Designing a minibinder against L-rhamnose mutarotase

How does a small protein grip a surface that mixes long, charged side chains with small alanines and exposed aromatic rings? Charges brought into an interface need partners to make up for lost water, while nonpolar patches need side chains of matching shape. This site on L-rhamnose mutarotase from Hyphomicrobiales, built from helices and loops, poses both demands.

The target sequence is: MPRHAWVLEVRPGFEDEYKRRHDEIWPELVEEIRRAGQRNYAVFRHGLTLFGTFECDDIEKVYAVMKDSEVFKRWGAFNANIMKAEINPETGYPYLLPKAWELEG

The 87-residue starting binder is: GLLERLEALQEFIMNIMKKLEKKKGMEELYIKFGAAFVIVESLVDAEKRAEKSKDKEKKKKVEEKIEKKLEKVIKAVGELLKELANQ

Modelled complex:
Amino acid sequence: MPRHAWVLEVRPGFEDEYKRRHDEIWPELVEEIRRAGQRNYAVFRHGLTLFGTFECDDIEKVYAVMKDSEVFKRWGAFNANIMKAEINPETGYPYLLPKAWELEG
Amino acid sequence: GLLERLEALQEFIMNIMKKLEKKKGMEELYIKFGAAFVIVESLVDAEKRAEKSKDKEKKKKVEEKIEKKLEKVIKAVGELLKELANQ
């Protein structure tokens, strides 16, 4: 299952609030993530930089689900004051990082 | 200039969101201002990129599109302010 990654930013002073909001993630957003086929999703933070990773069999399905997802849009709007999430207008999802290297297995 | 106007609107919306975040009954309005903030921040980023352009004609066309979108979001924020005033 291919692994993907994105990088985003939390705004200064909102590092703990980011974790709190994600610990209280909306159940309907979790349903959208699962419907999109994303699995093994984790977010790491270093300073103000957020690194998200997930696996999926079909990245185009992720884009299609999230582009039309009112729940995903509302989640972005809800968090707008604590983080900056640059969205790729072509996909409706954050820009994915090019994979630099991966160890098989 | 255009960037300064965009950043002023961005800060204005952020300040409203800070006031609404902790108020019961304001959750939907808070999210609506958040949606406006996302749009304005994307316009700030687009204008910053346009200012780096060496092609003056392309820069002018991009900034015209940004101006049109700014007018739409100003109207949307105005409607949200009317909603807020009725609370």

All structures and changes in binding described here come from a computer model judging predicted interfaces, not from measurement. Each design adds mutations to the incumbent, the best binder so far, and is compared with it. Mutations are always in the binder.

Problem. Binder E21, in a loop, forms a salt bridge with target R21 and a hydrogen bond with N81, but lies near the like-charged E17. Binder E41, on helix 2, pairs with target R11 and rests against K84. What does E21S/E41W do?

Solution. It is predicted to be very harmful, and the model finds no reliable binding pose. Serine may be too short to replace the lost contacts, or tryptophan too bulky for its site.

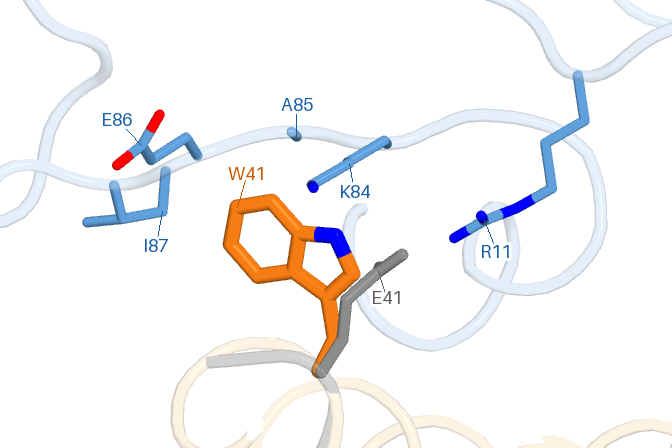
E41W overlaid on the incumbent's pose near target R11 and K84, with the old side chain gray, the new one orange and target residues blue. Each close-up shows one of several predicted models, with close polar atoms joined by dashes; the text goes by what most predictions agree on, which may be fewer bonds.

Problem. On helix 2, binder I31 nestles against target W26, R74 and F78, while G34 grazes A77 and A80. How does I31Q/G34W fare?

Solution. Computed binding goes down sharply, leaving the binder's position uncertain. Glutamine puts a polar group into a largely nonpolar contact, and tryptophan probably lacks room where glycine faced the target helix.

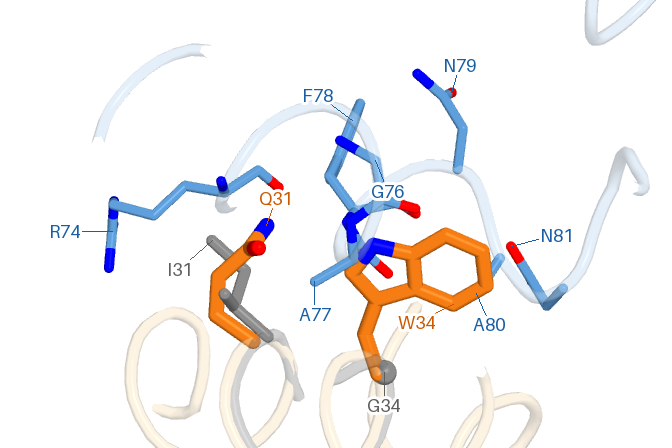
I31Q/G34W overlaid on the incumbent's pose near target R74, A77, F78 and A80.

Problem. Binder E21 sits by target E17, R21 and N81, and A35 on helix 2 just brushes A77. What follows from E21Y/A35V?

Solution. The pair is predicted to be harmless, with no real gain, so the incumbent stays. Y21 hydrogen-bonds to target E17 and R21 and lies against R21 and F78, perhaps making up for the lost salt bridge. V35 still only brushes A77.

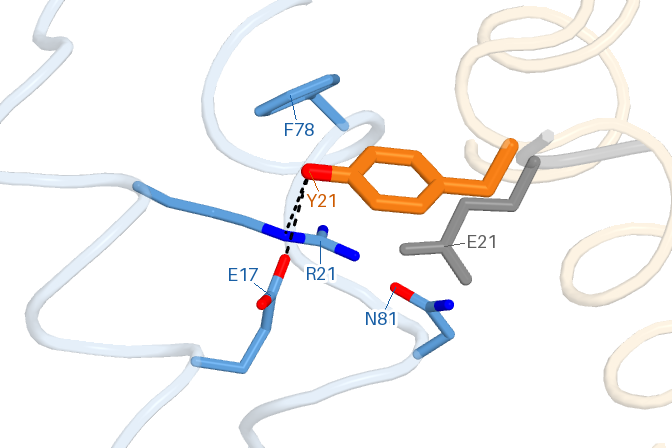
E21Y with target E17, R21, F78 and N81.

Problem. On helix 2, binder E28 makes a salt bridge with target R74, and D45 makes one with K84 while lying near E86. E28D/D45E keeps both charges but changes their reach. Does that matter?

Solution. The modelled interface deteriorates. D28 hardly reaches R74, and E45 has no lasting target contact. These salt bridges seem to depend on side-chain length as well as charge.

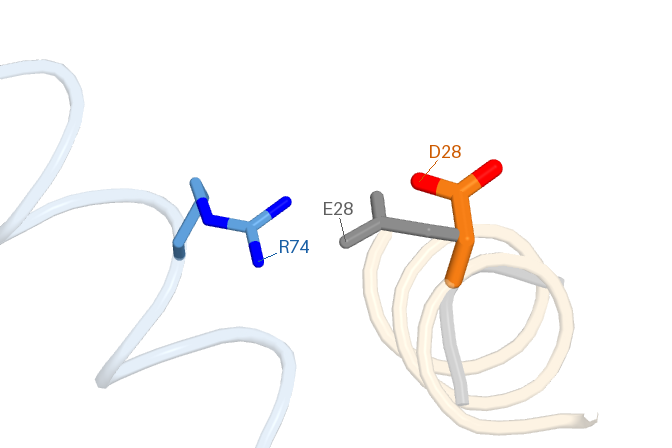
E28D with target R74.

Problem. Binder Y30, on helix 2, lies against target F78 and hydrogen-bonds to its backbone and to N81. Binder E41 pairs with target R11. What happens with Y30A/E41K?

Solution. Computed binding goes down steeply, and no dependable pose emerges. Alanine offers neither ring nor hydroxyl, while lysine brings positive charge toward target R11 and K84. Either could be responsible.

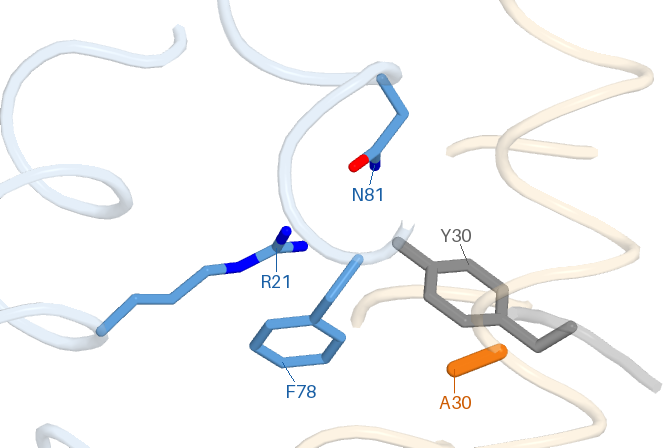
Y30A with target R21, F78 and N81.

Problem. Binder E28 pairs with target R74, and A35 lightly touches A77. What is the effect of E28Q/A35I?

Solution. The modelled interface deteriorates badly. I35 reaches target K73, but Q28 only skims R74, and binder M17 loses its contact with N81. The missing salt bridge may contribute, though these contacts do not fully explain so large a drop.

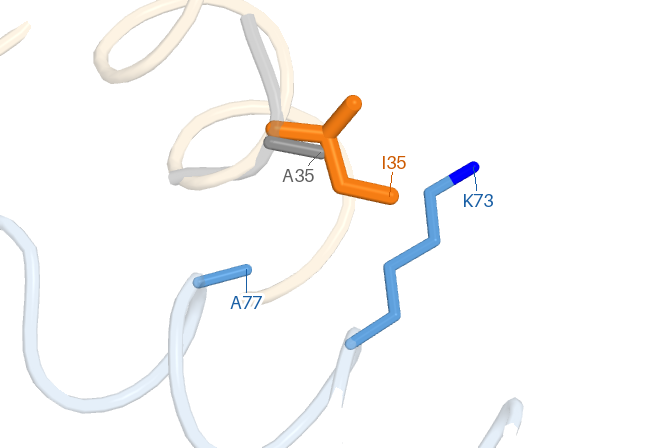
A35I with target K73 and A77.

Problem. Binder A35 makes only glancing contact with target A77, whereas F37, also on helix 2, leans on R11 and A80. How does A35Y/F37L compare?

Solution. It is predicted to be helpful and becomes the incumbent. Y35 spreads over target K73, R74 and A77, and L37 meets A80 and N81. A ring lying along the carbon stems of lysine and arginine plausibly adds buried surface, although leucine may share the credit. The gain comes despite binder E21 losing its hydrogen bond to N81, I31 leaving W26, and K22 approaching the positive target R20.

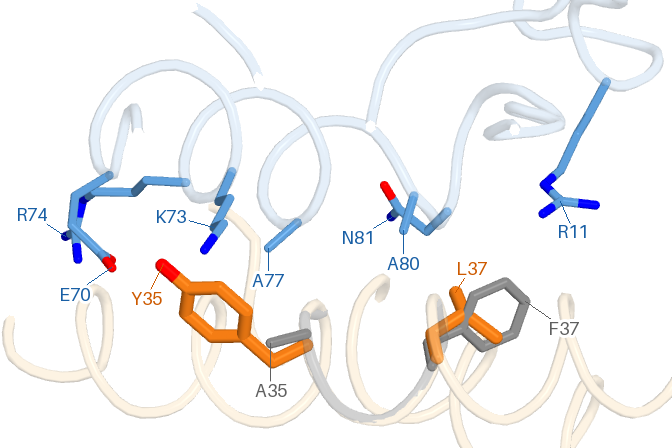
A35Y/F37L with target R11, K73, R74, A77, A80 and N81.

Problem. Binder Y35 covers target K73, R74 and A77, and V38, a turn further along, grazes G76, A77 and A80. What does Y35Q/V38D do?

Solution. Computed binding goes down a long way, with no convincing pose. The ring is gone, and aspartate probably pays to shed water beside small residues that offer no opposite charge.

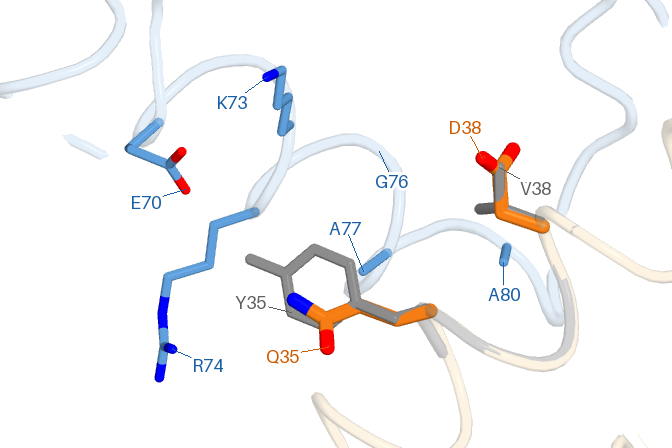
Y35Q/V38D overlaid on the incumbent's pose near target K73, R74, G76, A77 and A80.

Problem. Binder E21 pairs with target R21 near E17, and Y35 lies across K73, R74 and A77. What comes of E21A/Y35D?

Solution. The pair is predicted to be severely harmful, and the model cannot place the binder with confidence. Alanine gives up a salt bridge, and aspartate, though opposite in charge to target K73 and R74, probably cannot replace the ring's broad contact.

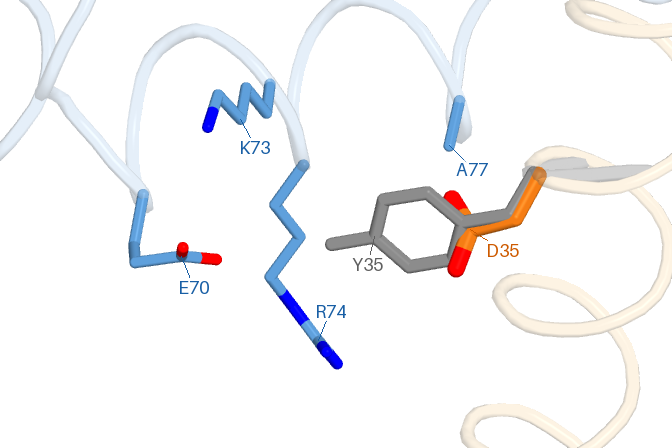
Y35D overlaid on the incumbent's pose near target K73, R74 and A77.

Problem. Binder G34 faces target A77 and A80, and E41 pairs with R11. How does G34W/E41Q turn out?

Solution. The modelled interface deteriorates greatly, again without a trustworthy pose. Both designs containing W34 behave this way, which suggests crowding, but each carries a second mutation, here one that removes a salt bridge.

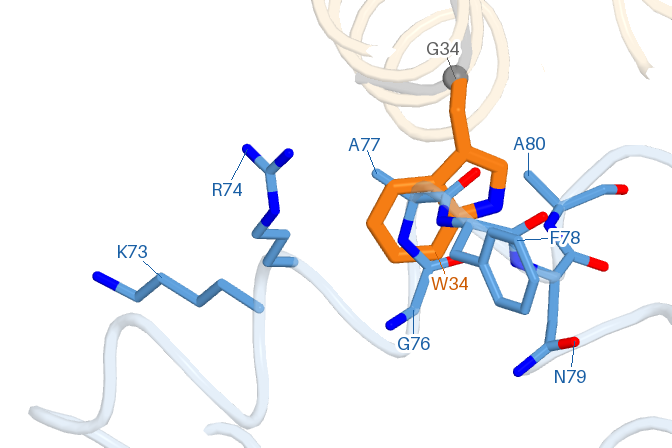
G34W overlaid on the incumbent's pose near target G76, A77, F78 and A80.

Problem. Binder E28 and E41 form salt bridges with target R74 and R11, respectively. What happens with E28D/E41V?

Solution. Computed binding goes down. D28 has no stable contact and V41 scarcely meets R11, although binder Q10 gains a hydrogen bond to that arginine. Both replacements may be too short to earn back what they give up.

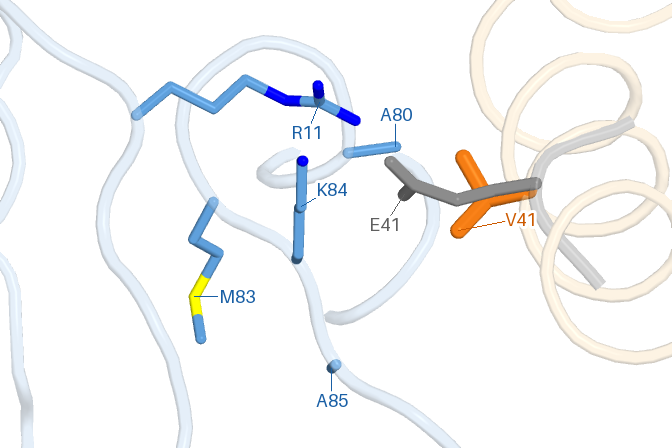
E41V with target R11, A80 and K84.

Problem. Binder Q10, on helix 1, brushes target R11, while E21 sits between the opposite charges of R21 and E17. What does Q10E/E21F do?

Solution. The modelled interface improves, making this the incumbent. E10 forms a salt bridge with R11, and F21 settles against target E17, R21 and F78. Added charge pairing, ring packing and relief of repulsion from E17 could all contribute; the design does not separate them.

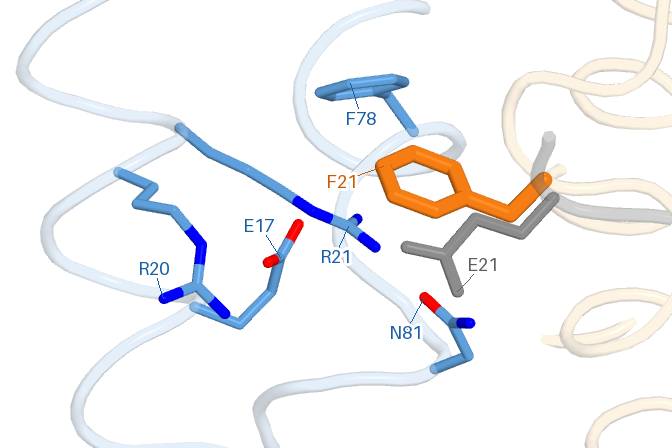
E21F with target E17, R21 and F78.

Problem. Binder K18, on helix 1, skims target N81, and R49, on helix 2, makes a salt bridge with E86. What is the effect of K18Q/R49V?

Solution. Computed binding holds about level, and the incumbent stays. Q18 brushes target F14 and N81, while V49 has no persistent contact. The salt bridge to E86 appears dispensable, perhaps because it lies at the edge of the interface.

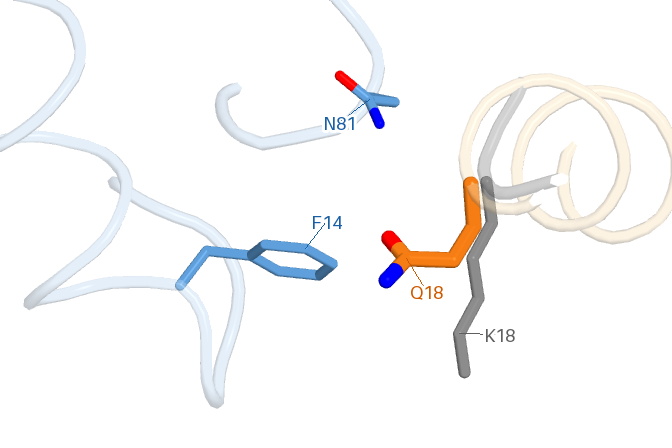
K18Q with target F14 and N81.

Problem. Binder V38 lightly touches target G76, A77 and A80, while E41 pairs with R11 and rests on K84. How does V38F/E41I fare?

Solution. The modelled interface is about as good as before, so neither mutation is kept. F38 lies against target G76 and I87, and I41 against A80. New nonpolar contact may offset the lost salt bridge.

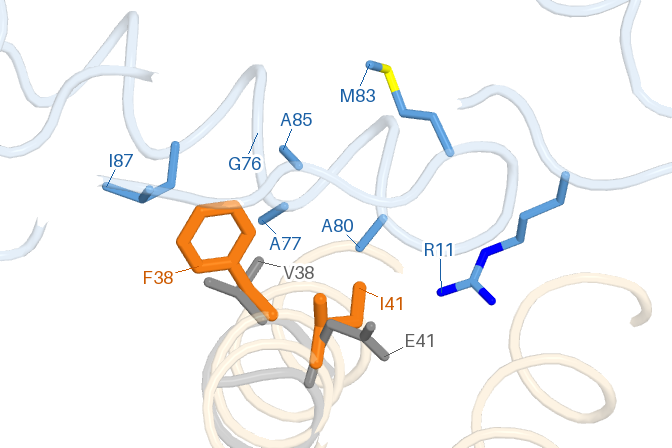
V38F/E41I with target R11, G76, A80 and I87.

Problem. On helix 1, binder M14 contacts target R11 and N81, and M17 contacts N81. What follows from M14I/M17I?

Solution. It is predicted to be harmful. I17 still meets N81, but I14 only grazes R11. The binder loses its E10 salt bridge, the contact of F21 with target F78, and a hydrogen bond from Y30 to target R21. New contacts from binder Y30 to N81, and from V38 and E41 to A85, apparently do not compensate. The isoleucines may shift how the binder sits.

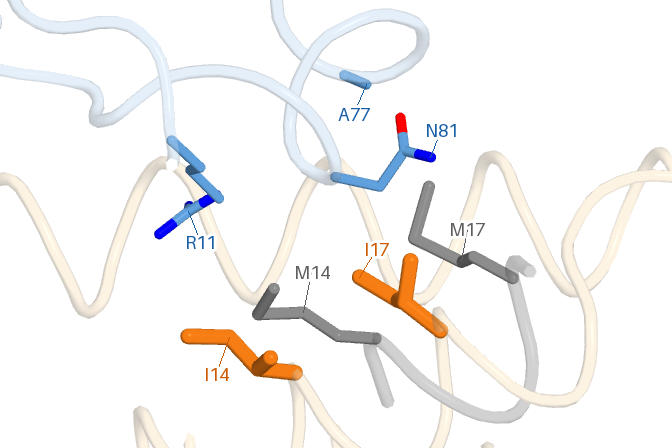
M14I/M17I with target R11, A77 and N81.

Problem. Binder M14 leans on target R11 and N81, and E41 engages R11 and K84. What does M14V/E41M do?

Solution. Computed binding goes up, and this becomes the incumbent. V14 keeps both contacts, and M41 lies along target A80 and K84. Binder Y30 now also presses on N81, and I31 and V38 on A77. A smaller residue at 14 and a flexible nonpolar one at 41 may let the helices sit more snugly, with E10 still there to pair with R11.

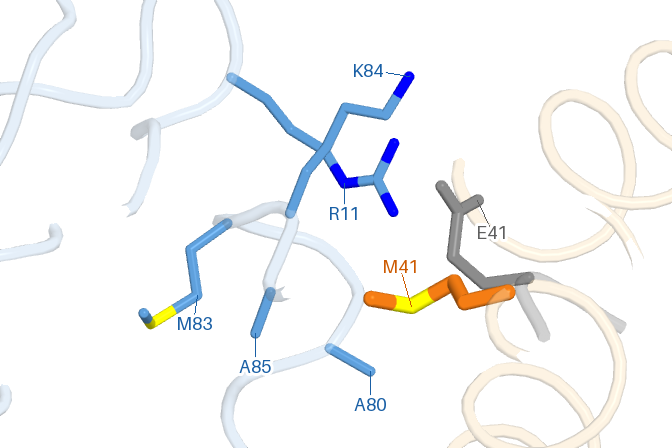
E41M with target R11, A80 and K84.

Problem. Binder S42, on helix 2, and N86, on helix 3, have no regular contact with the target. What comes of S42I/N86A?

Solution. The pair is predicted to be harmless but brings no advantage, and the incumbent stands. I42 reaches target I87, while A86 stays clear. Binder I31 and V38 lose A77, and M41 loses K84, which may cancel the new contact.

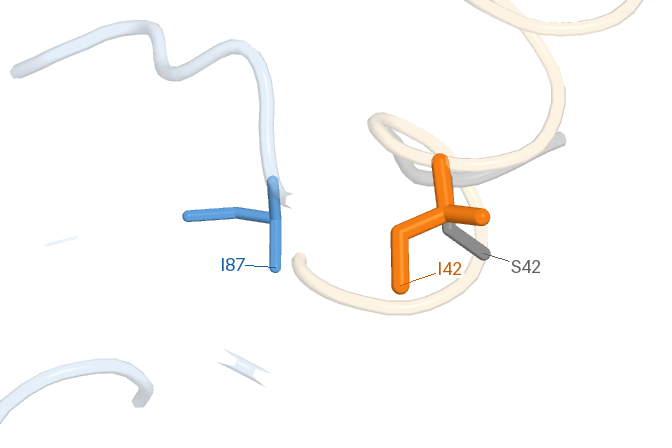
S42I with target I87.

Problem. Binder E10 pairs with target R11, and F21 lies against E17, R21 and F78. How does E10Y/F21W compare?

Solution. The modelled interface deteriorates. Y10 hydrogen-bonds to R11 and binder E11 takes over the salt bridge, while W21 keeps target R21 and F78 but not E17. Binder I31 and V38 lose A77, and M41 loses A80. The larger rings may nudge helix 2 off its seat.

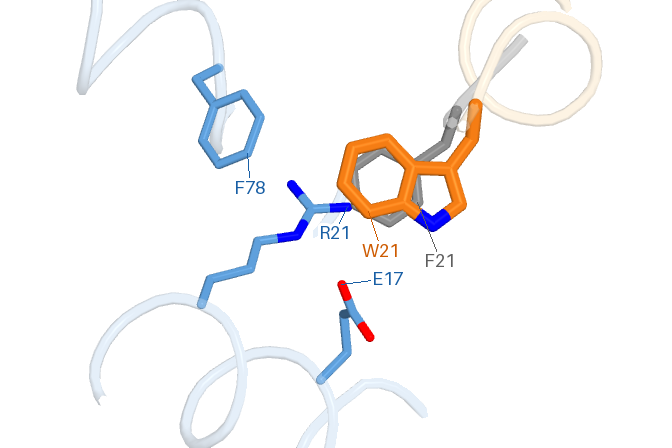
F21W with target E17, R21 and F78.

The best design overall carries Q10E/M14V/E21F/A35Y/F37L/E41M. Its computed binding is far better than that of the starting binder, and its interface is modelled with confidence.

Its sequence is: GLLERLEALEEFIVNIMKKLFKKKGMEELYIKFGYALVIVMSLVDAEKRAEKSKDKEKKKKVEEKIEKKLEKVIKAVGELLKELANQ

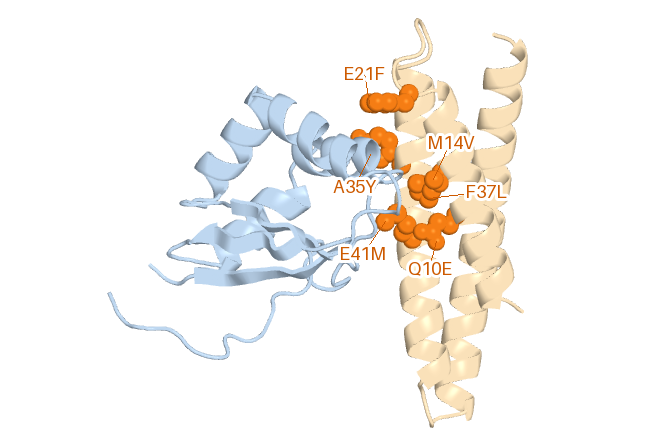
The final complex, with the target pale blue, the binder pale orange and side chains that differ from the start as orange spheres.

What does this target want from a binder? The predictions favor a largely nonpolar helix 2 laid over target A77, F78 and A80, though paired mutations make every single-position preference an inference. Binder Y30 supplies a ring and hydrogen bonds to target R21, N81 and the F78 backbone. I31, L37 and V38 provide aliphatic packing, Y35 covers target K73 and R74, and flexible M41 spans A80 and K84. Beside this helix, the predictions favor phenylalanine at binder 21 against target R21 and F78, V14 and M17 against N81, and glutamates at binder 10 and 28 to pair with target R11 and R74. Binder positions 18, 42, 49 and 86 appear more tolerant.

The predictions argue against bulk at binder 34, shortening or neutralizing E28, removing the ring at 30, and placing glutamine or aspartate in the patch formed by 31, 35 and 38. Designs with very small residues or tryptophan at 21, isoleucines at both 14 and 17, or lysine, glutamine, valine or tryptophan at 41 also fare worse in the model.